# Redesigning an antibody Fv against a bacterial PaaI family thioesterase

The target, a bacterial PaaI family thioesterase: MQPDGYPALIGPFWYRRDPDGKGFRYAFPAEARHLNMGGVVHGGMLMSFADDVLGMTVWEAAGRKPCTTVQLSTQFVSPVKPGEFVEGRAEVLRTTRSIVFVRGLVTVGERTIVHADGIWKILGA

The starting Fv, numbered sequentially along each chain: VH: EVQLVQSGAEVKKPGESLKISCKGSGYSFTSYVIGWVRQMPGKGLEWMGIISPSSSDTRYSPSFQGQVTISADKSISTAYLQWSSLKASDTAMYYCARSNSTSIYSPNFDYWGQGTLVTVSS VL: QSVLTQPPSVSGAPGQRVTISCTGSSSKTGGGINVHWYQQLPGTAPKLLIYGSEFRASGVPDRFSGSKSGTSASLAITGLQSEDEADYYCQSFDWFTSPVVFGGGTKLTVL

Structure prediction before any mutation:
Amino acid sequence: MQPDGYPALIGPFWYRRDPDGKGFRYAFPAEARHLNMGGVVHGGMLMSFADDVLGMTVWEAAGRKPCTTVQLSTQFVSPVKPGEFVEGRAEVLRTTRSIVFVRGLVTVGERTIVHADGIWKILGA
Amino acid sequence: EVQLVQSGAEVKKPGESLKISCKGSGYSFTSYVIGWVRQMPGKGLEWMGIISPSSSDTRYSPSFQGQVTISADKSISTAYLQWSSLKASDTAMYYCARSNSTSIYSPNFDYWGQGTLVTVSS
Amino acid sequence: QSVLTQPPSVSGAPGQRVTISCTGSSSKTGGGINVHWYQQLPGTAPKLLIYGSEFRASGVPDRFSGSKSGTSASLAITGLQSEDEADYYCQSFDWFTSPVVFGGGTKLTVL
């Protein structure tokens, strides 16, 4: 991943392998630069995070082949307050030759922030 | 008004059990996580563990894993810290604190109990 | 990043500016540092001053501020007053091993 461009503008996003070794989790701490005028994390920031979470999950599942977002749908379930630690995870639902179906969840602890689903294309397939 | 009220000071002998409490009021108890912090005489703050009262999900500092039990009774808005066999080295001030987030990671403890002094004399 | 390093003490004259540093080790998470700051006056429980490295807790005067760069964070106190004499703790976490880590504390002396 490039350390500059859009990920550098909104990140850095935090990454780790799950303790059970079965996947990855992603996170960011909510900072002032992420907030909307109402003092909560901007919906666009949450969408950008969700796109990365789902996209990185697809990328790993596709053998690290280049992939691109075809569709991303999000439901903004509850807000994120300043300083909260926001986590994201995703799971692949199905991989075809060139298309990956994926869903994801963005949370603060037990509180659901975003429910997301999407479709990614594996480039060159 | 958000308050965390801890049980009173304890004077104990080595080998005795102890359970101290932290009662939350003025807020929805199950919506916030509770942490326990030890402060030995003249020393800094040491995180012991954290609990989500709604799920009973509990995490311990590696230094305290197996040494204490953290629990909560959400019906009475109370968190507990418990030893099965105290040692003289357990002599310290013990604080409970509430995070203003539902995540156990990076909790910002915005309200603290008054502390419970535990003295374990040999 | 299981250890947070603070200077053991800092001092300043009334009206001056002091800073207290909080430095973590390298991170396996790919991120920087995110800290909270607490003030502990003698004989009292800690009080939250700054959270999320930069946000001031309710009721905290604006002469207290926080910032971060890389794996280091800083608490700044301007217009130093005698009642600021206290111990100051930073708090962060290690996402893998410990959701809470406190620094060793810094004793601020007002001269």

All structures and binding outcomes here are computed, not measured.

## Candidate 1

The replacement is E to M at VL position 54, where glutamate lies against target A32, hydrogen-bonds to its backbone and sits near the like-charged target E31. In predicted binding, the mutant looks like a wash, and the starting design remains the incumbent. Methionine only grazes A32, so relief from repulsion may offset the lost contacts.

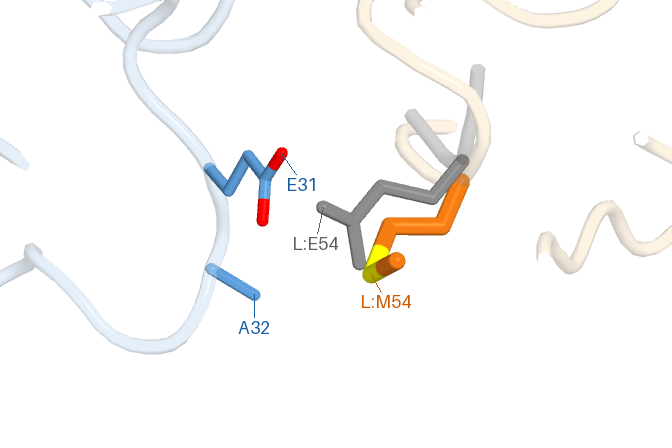
E to M at VL 54 with target E31 and A32, the old side chain gray, the new orange and the target blue. Here and below, any dashes link polar atoms that lie close in one sampled model; the discussion ignores those that don't recur across predictions.

## Candidate 2

T to L at VL position 29 alters a residue that touches target W14 and pairs backbone to backbone with target Y15. The replacement greatly weakens predicted binding. No reliable complex emerges; the larger leucine may disturb the loop shape needed for that pairing.

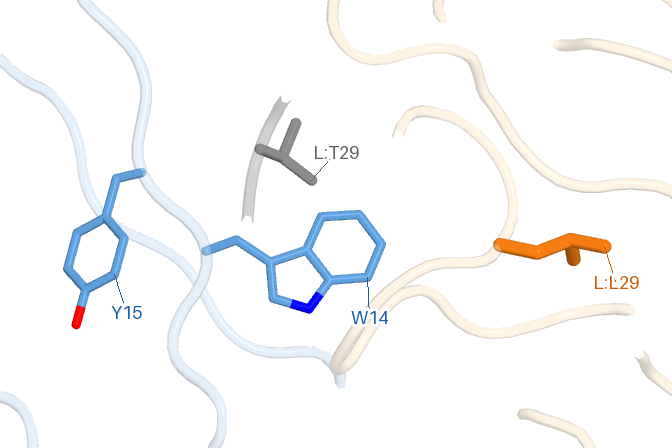
T to L at VL 29, overlaid on the earlier pose, with target W14 and Y15.

## Candidate 3

This candidate combines S to I at VH position 103 with Y to M at VH position 105. The serine rests on target V108, the tyrosine on target F85. Placed in the incumbent, the pair seems highly unfavorable to modelled binding. The binder's placement becomes uncertain, and neither replacement can be blamed separately.

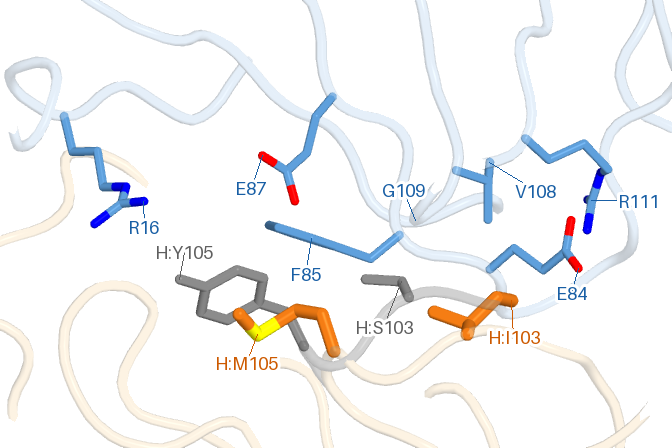
S to I at VH 103 and Y to M at VH 105, with target residues including F85 and V108.

## Candidate 4

S to N at VH position 103, beside target V108, accompanies G to N at VL position 52, which brushes target G83. The variant's predicted affinity sinks far below the incumbent's. Its contacts cannot be assigned, though enlarging two small residues could crowd the interface.

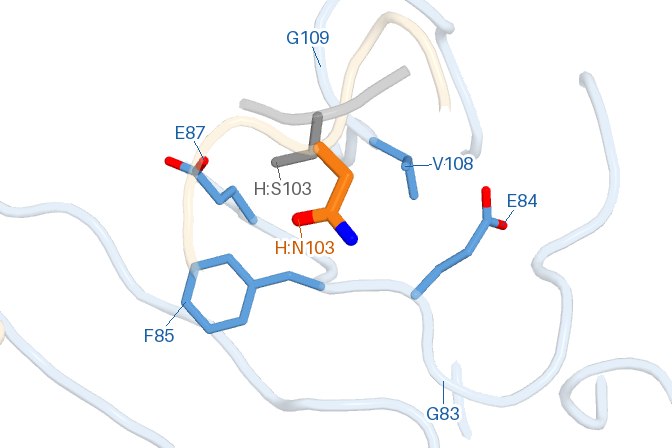
S to N at VH 103, overlaid on the earlier pose, with target residues including F85, V108 and G109.

## Candidate 5

The replacements are S to Y at VH position 55 and T to N at VH position 102. The serine hydrogen-bonds to target E110, the threonine to target R111 and the backbone of target V108. Compared with the incumbent, this binder shows essentially no change in predicted affinity, and neither replacement is kept.

Tyrosine now leans on E110, while asparagine barely reaches R111. VH S54 also loses its bond to E110, and packing lapses between VH S101 and target E84 and between VL T29 and target W14. The tyrosine's broad surface may compensate.

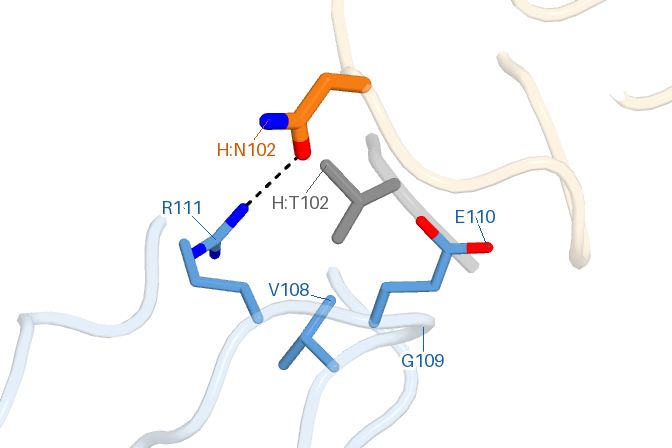
T to N at VH 102, with target V108, G109, E110 and R111.

## Candidate 6

S to K at VH position 101 joins S to T at VH position 103. The first serine touches and hydrogen-bonds to target E84; the second meets target V108. The mutant looks like a step backward in predicted binding. Lysine could in principle pair with E84, but there is no dependable structure to show it.

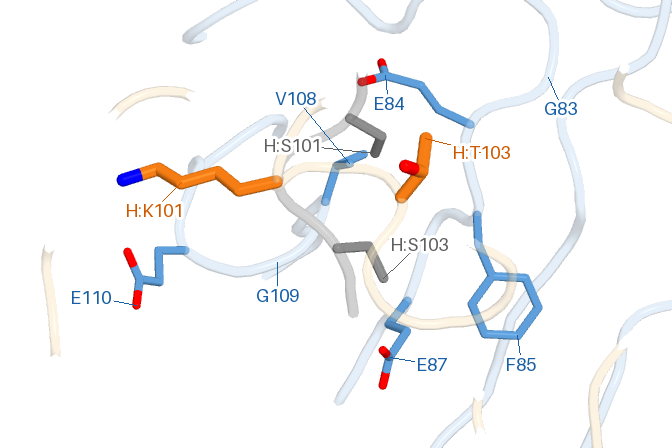
S to K at VH 101 and S to T at VH 103, overlaid on the earlier pose, with target residues including E84 and V108.

## Candidate 7

G to L at VL position 52 adds a side chain where glycine skims target G83. The replacement is predicted to weaken binding sharply, and no clear binding mode remains. As with asparagine in candidate 4, space may be lacking, or the loop may need glycine's backbone freedom.

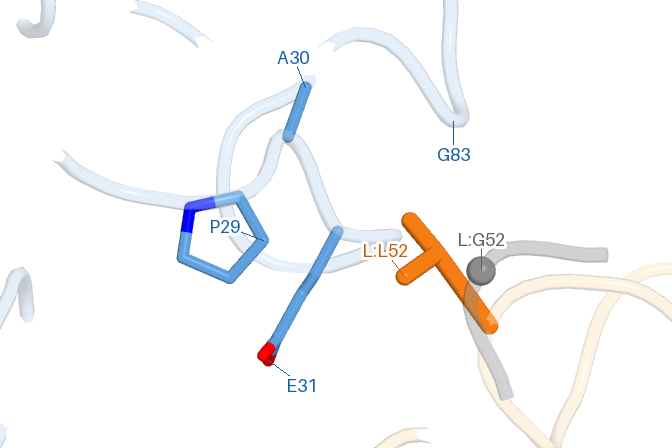
G to L at VL 52, with target P29, A30, E31 and G83.

## Candidate 8

S to T at VH position 103, against target V108, now appears alone. Within the incumbent, it seems strongly unfavorable to computed binding. No convincing complex forms, although threonine adds only a methyl group. Together with the isoleucine and asparagine candidates, this suggests little tolerance for bulk.

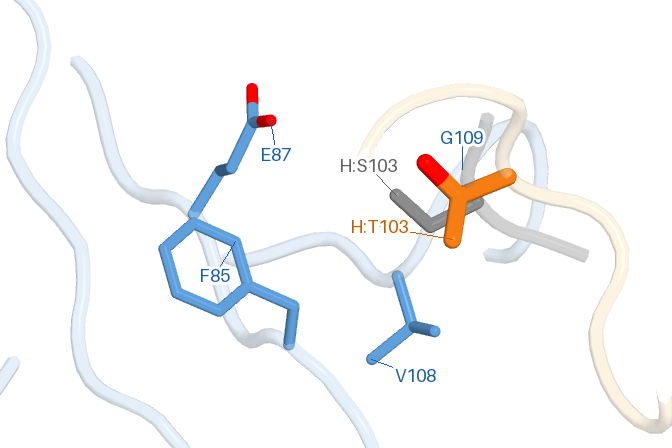
S to T at VH 103, with target F85, E87, V108 and G109.

## Candidate 9

F to N at VL position 55 removes a ring that contacts target E31, A32, L35, P82 and G83. The variant's affinity is expected to fall far below the incumbent's. Its position on the target is unresolved; a small amide presumably cannot cover this largely nonpolar patch.

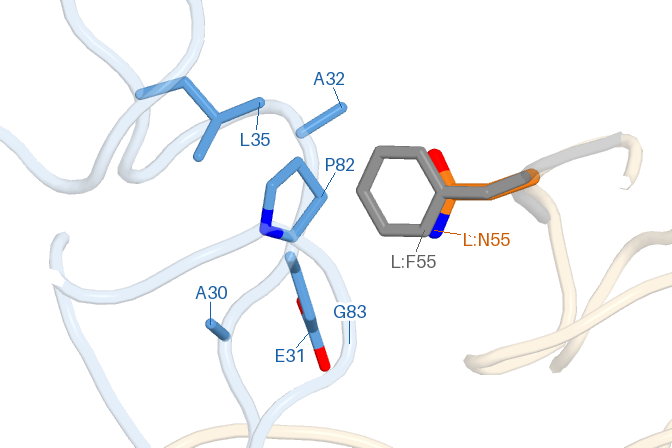
F to N at VL 55, overlaid on the earlier pose, with target residues including A32, L35 and P82.

## Candidate 10

Next is W to K at VL position 95. Tryptophan nestles among target W14, Y15, R16, R25, Y26, A27, F85 and E87, and its backbone hydrogen-bonds to R16. Relative to the incumbent, the binder shows a large loss of predicted affinity. No trustworthy arrangement results. Lysine lacks the broad ring that likely fills this site, and the target arginines may repel it.

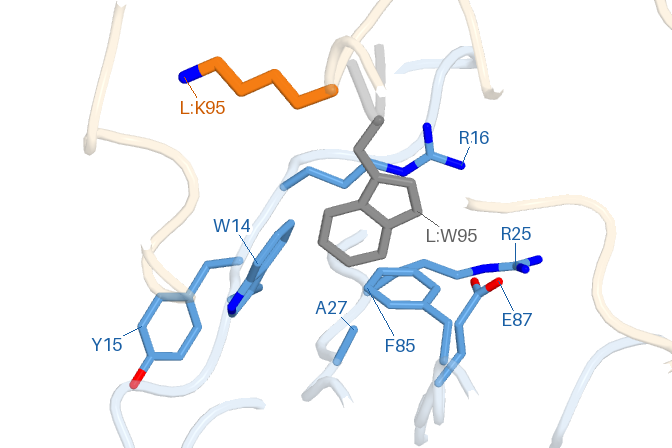
W to K at VL 95, overlaid on the earlier pose, with target residues including W14, R16, R25 and F85.

## Candidate 11

Y to E at VH position 105 exchanges the ring lying on target F85 for an acid. The mutant looks like an improvement in predicted binding and becomes the incumbent.

Glutamate makes only glancing contact with target E87. Elsewhere, VL Y51 gains contact with target G83, and VH S101 loses its hydrogen bond to target E84. These changes do not readily explain the gain, although attraction to nearby target R16 may contribute.

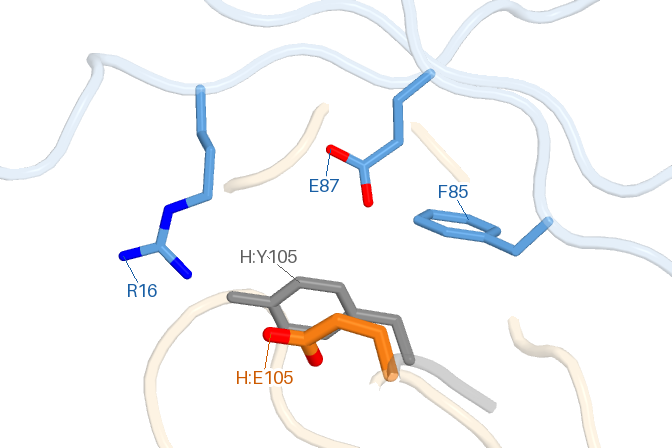
Y to E at VH 105, with target R16, F85 and E87.

## Candidate 12

S to T at VH position 103 is paired with W to N at VL position 95. The serine now just reaches target G109, while the tryptophan retains its site around target W14, R16 and F85. Together, the replacements severely weaken modelled binding. No contacts can be read with confidence, but the result agrees with the single replacements at both positions.

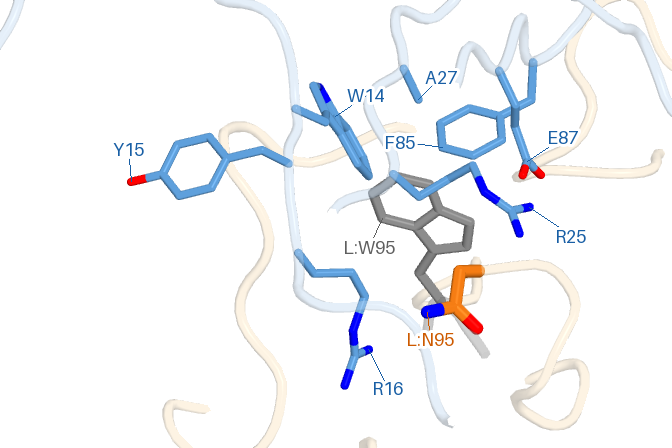
W to N at VL 95, overlaid on the earlier pose, with target residues including W14, R16 and F85.

## Candidate 13

S to N at VH position 106 comes with F to S at VL position 96. The original serine has no stable target contact, whereas the phenylalanine touches target R16, P19 and R25. Added to the incumbent, the pair seems favorable to predicted binding, and both are carried forward.

VH N106 settles against target F85, and VL S96 makes no lasting contact. VH T102 gains packing on target E110 and a hydrogen bond to its backbone. Against this, VH R59 approaches the like-charged target R16, VL N34 leaves target W14, and VL F55 leaves target G83. The new VH contacts may outweigh these costs, but neither replacement is tested alone.

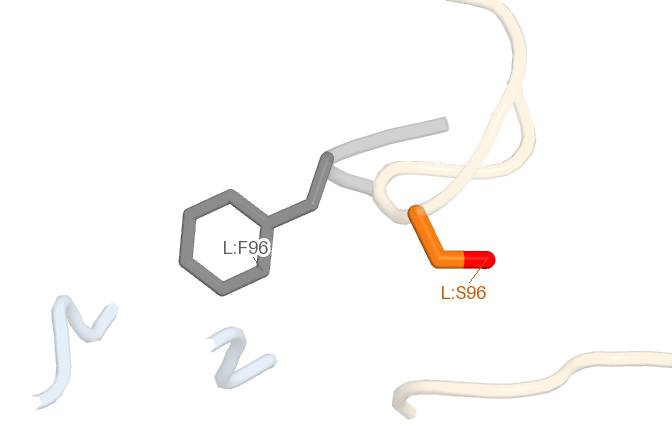
F to S at VL 96, with the old binder overlaid on the new pose and no target residue near enough to draw.

## Candidate 14

F to K at VL position 55 puts a charge where the ring covers target E31, A32, L35 and P82. The variant's predicted affinity drops below the incumbent's. Lysine keeps only P82. Hydrogen bonds from VL T29 to target Y15 and from VL E54 to target A32 disappear, as does packing of VH T102 on target E110. As with asparagine, a polar side chain appears to substitute poorly for the ring.

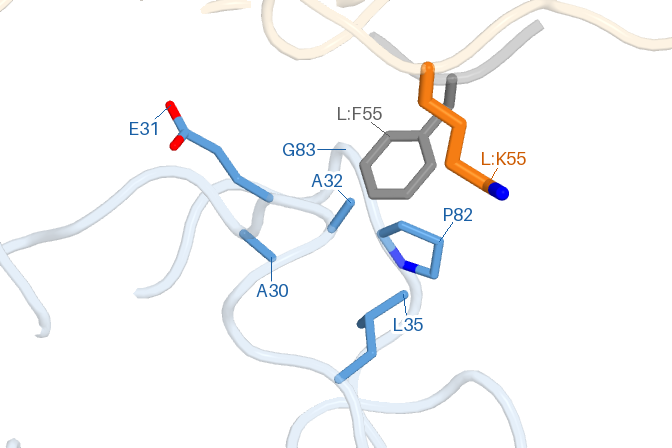
F to K at VL 55, with target residues including E31, A32, L35 and P82.

## Candidate 15

N to L at VL position 34 changes an amide that touches target P29 and hydrogen-bonds to target E31. Against the incumbent, this binder shows a steep loss of computed affinity. Leucine contacts target P29 and W14 but cannot form that bond. VL E54 stops packing against target A32, while VL K68 moves away from the like-charged target R33. The hydrogen bond may matter more than the added nonpolar contact.

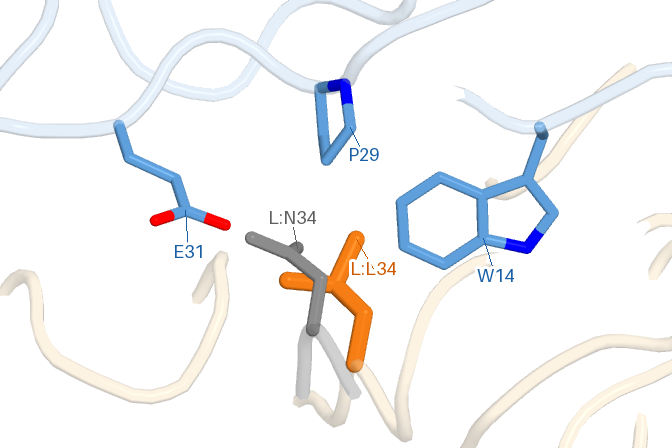
N to L at VL 34, with target W14, P29 and E31.

## Candidate 16

T to H at VH position 102 affects a residue that lies on target E110 and hydrogen-bonds to its backbone. The mutant looks like a setback for predicted binding. Histidine scarcely meets E110, VH N106 leaves target F85, and VL N34 loses its bond to target E31. Contacts gained elsewhere with target K81, G83 and E84 apparently do not compensate. Since a candidate with asparagine here held level on the starting design, the ring's bulk may be the difficulty.

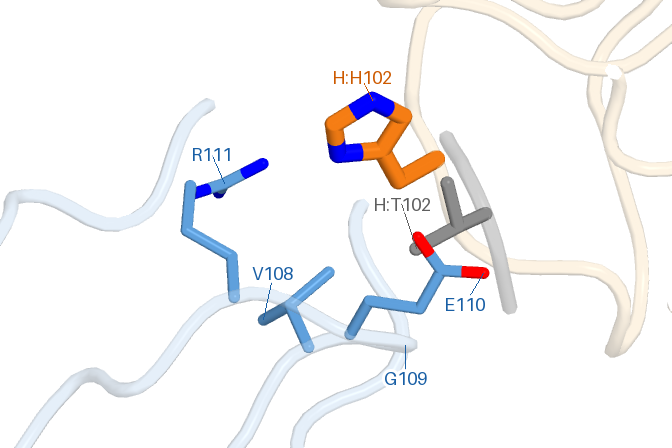
T to H at VH 102, with target V108, G109, E110 and R111.

## The resulting design and what the target favors

The best design overall is candidate 13: VH: EVQLVQSGAEVKKPGESLKISCKGSGYSFTSYVIGWVRQMPGKGLEWMGIISPSSSDTRYSPSFQGQVTISADKSISTAYLQWSSLKASDTAMYYCARSNSTSIENPNFDYWGQGTLVTVSS VL: QSVLTQPPSVSGAPGQRVTISCTGSSSKTGGGINVHWYQQLPGTAPKLLIYGSEFRASGVPDRFSGSKSGTSASLAITGLQSEDEADYYCQSFDWSTSPVVFGGGTKLTVL

It carries Y to E at VH position 105, S to N at VH position 106 and F to S at VL position 96. Its predicted binding is far better than the starting design's, and its interface is modelled with moderate confidence. In this model, VH E105 forms a salt bridge with target R16 and touches target F85, despite lying near target E87.

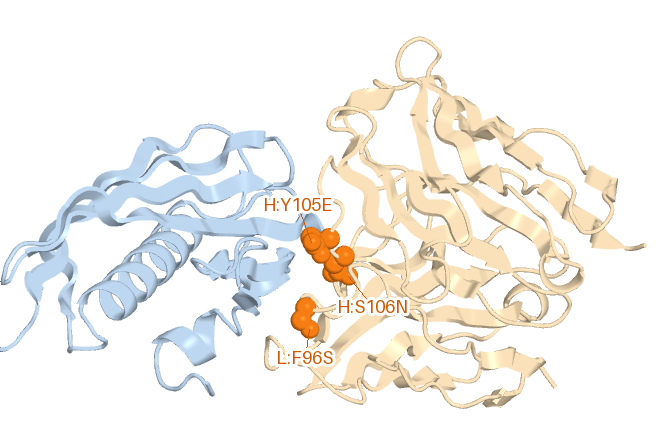
The final complex, with the target pale blue, the binder pale orange and the side chains that differ from the start as orange spheres.

The predictions favor two aromatic anchors: VL W95 among target W14, R16 and F85, and VL F55 over target A32, L35 and P82. Around them, they favor compact hydrogen-bonding residues, with VL T29 at the backbone of target Y15, VL N34 at target E31 and VH T102 at target E110. Serines at VH 52, 54 and 55 also bond to E110, though VH 55 appears more permissive. An acid is preferred to tyrosine at VH 105, and VH N106 with VL S96 is favored as a pair.

The predictions disfavor enlarging VH S103 or VL G52, placing leucine at VL 29 or 34 or histidine at VH 102, and trading either aromatic anchor for a polar or charged side chain.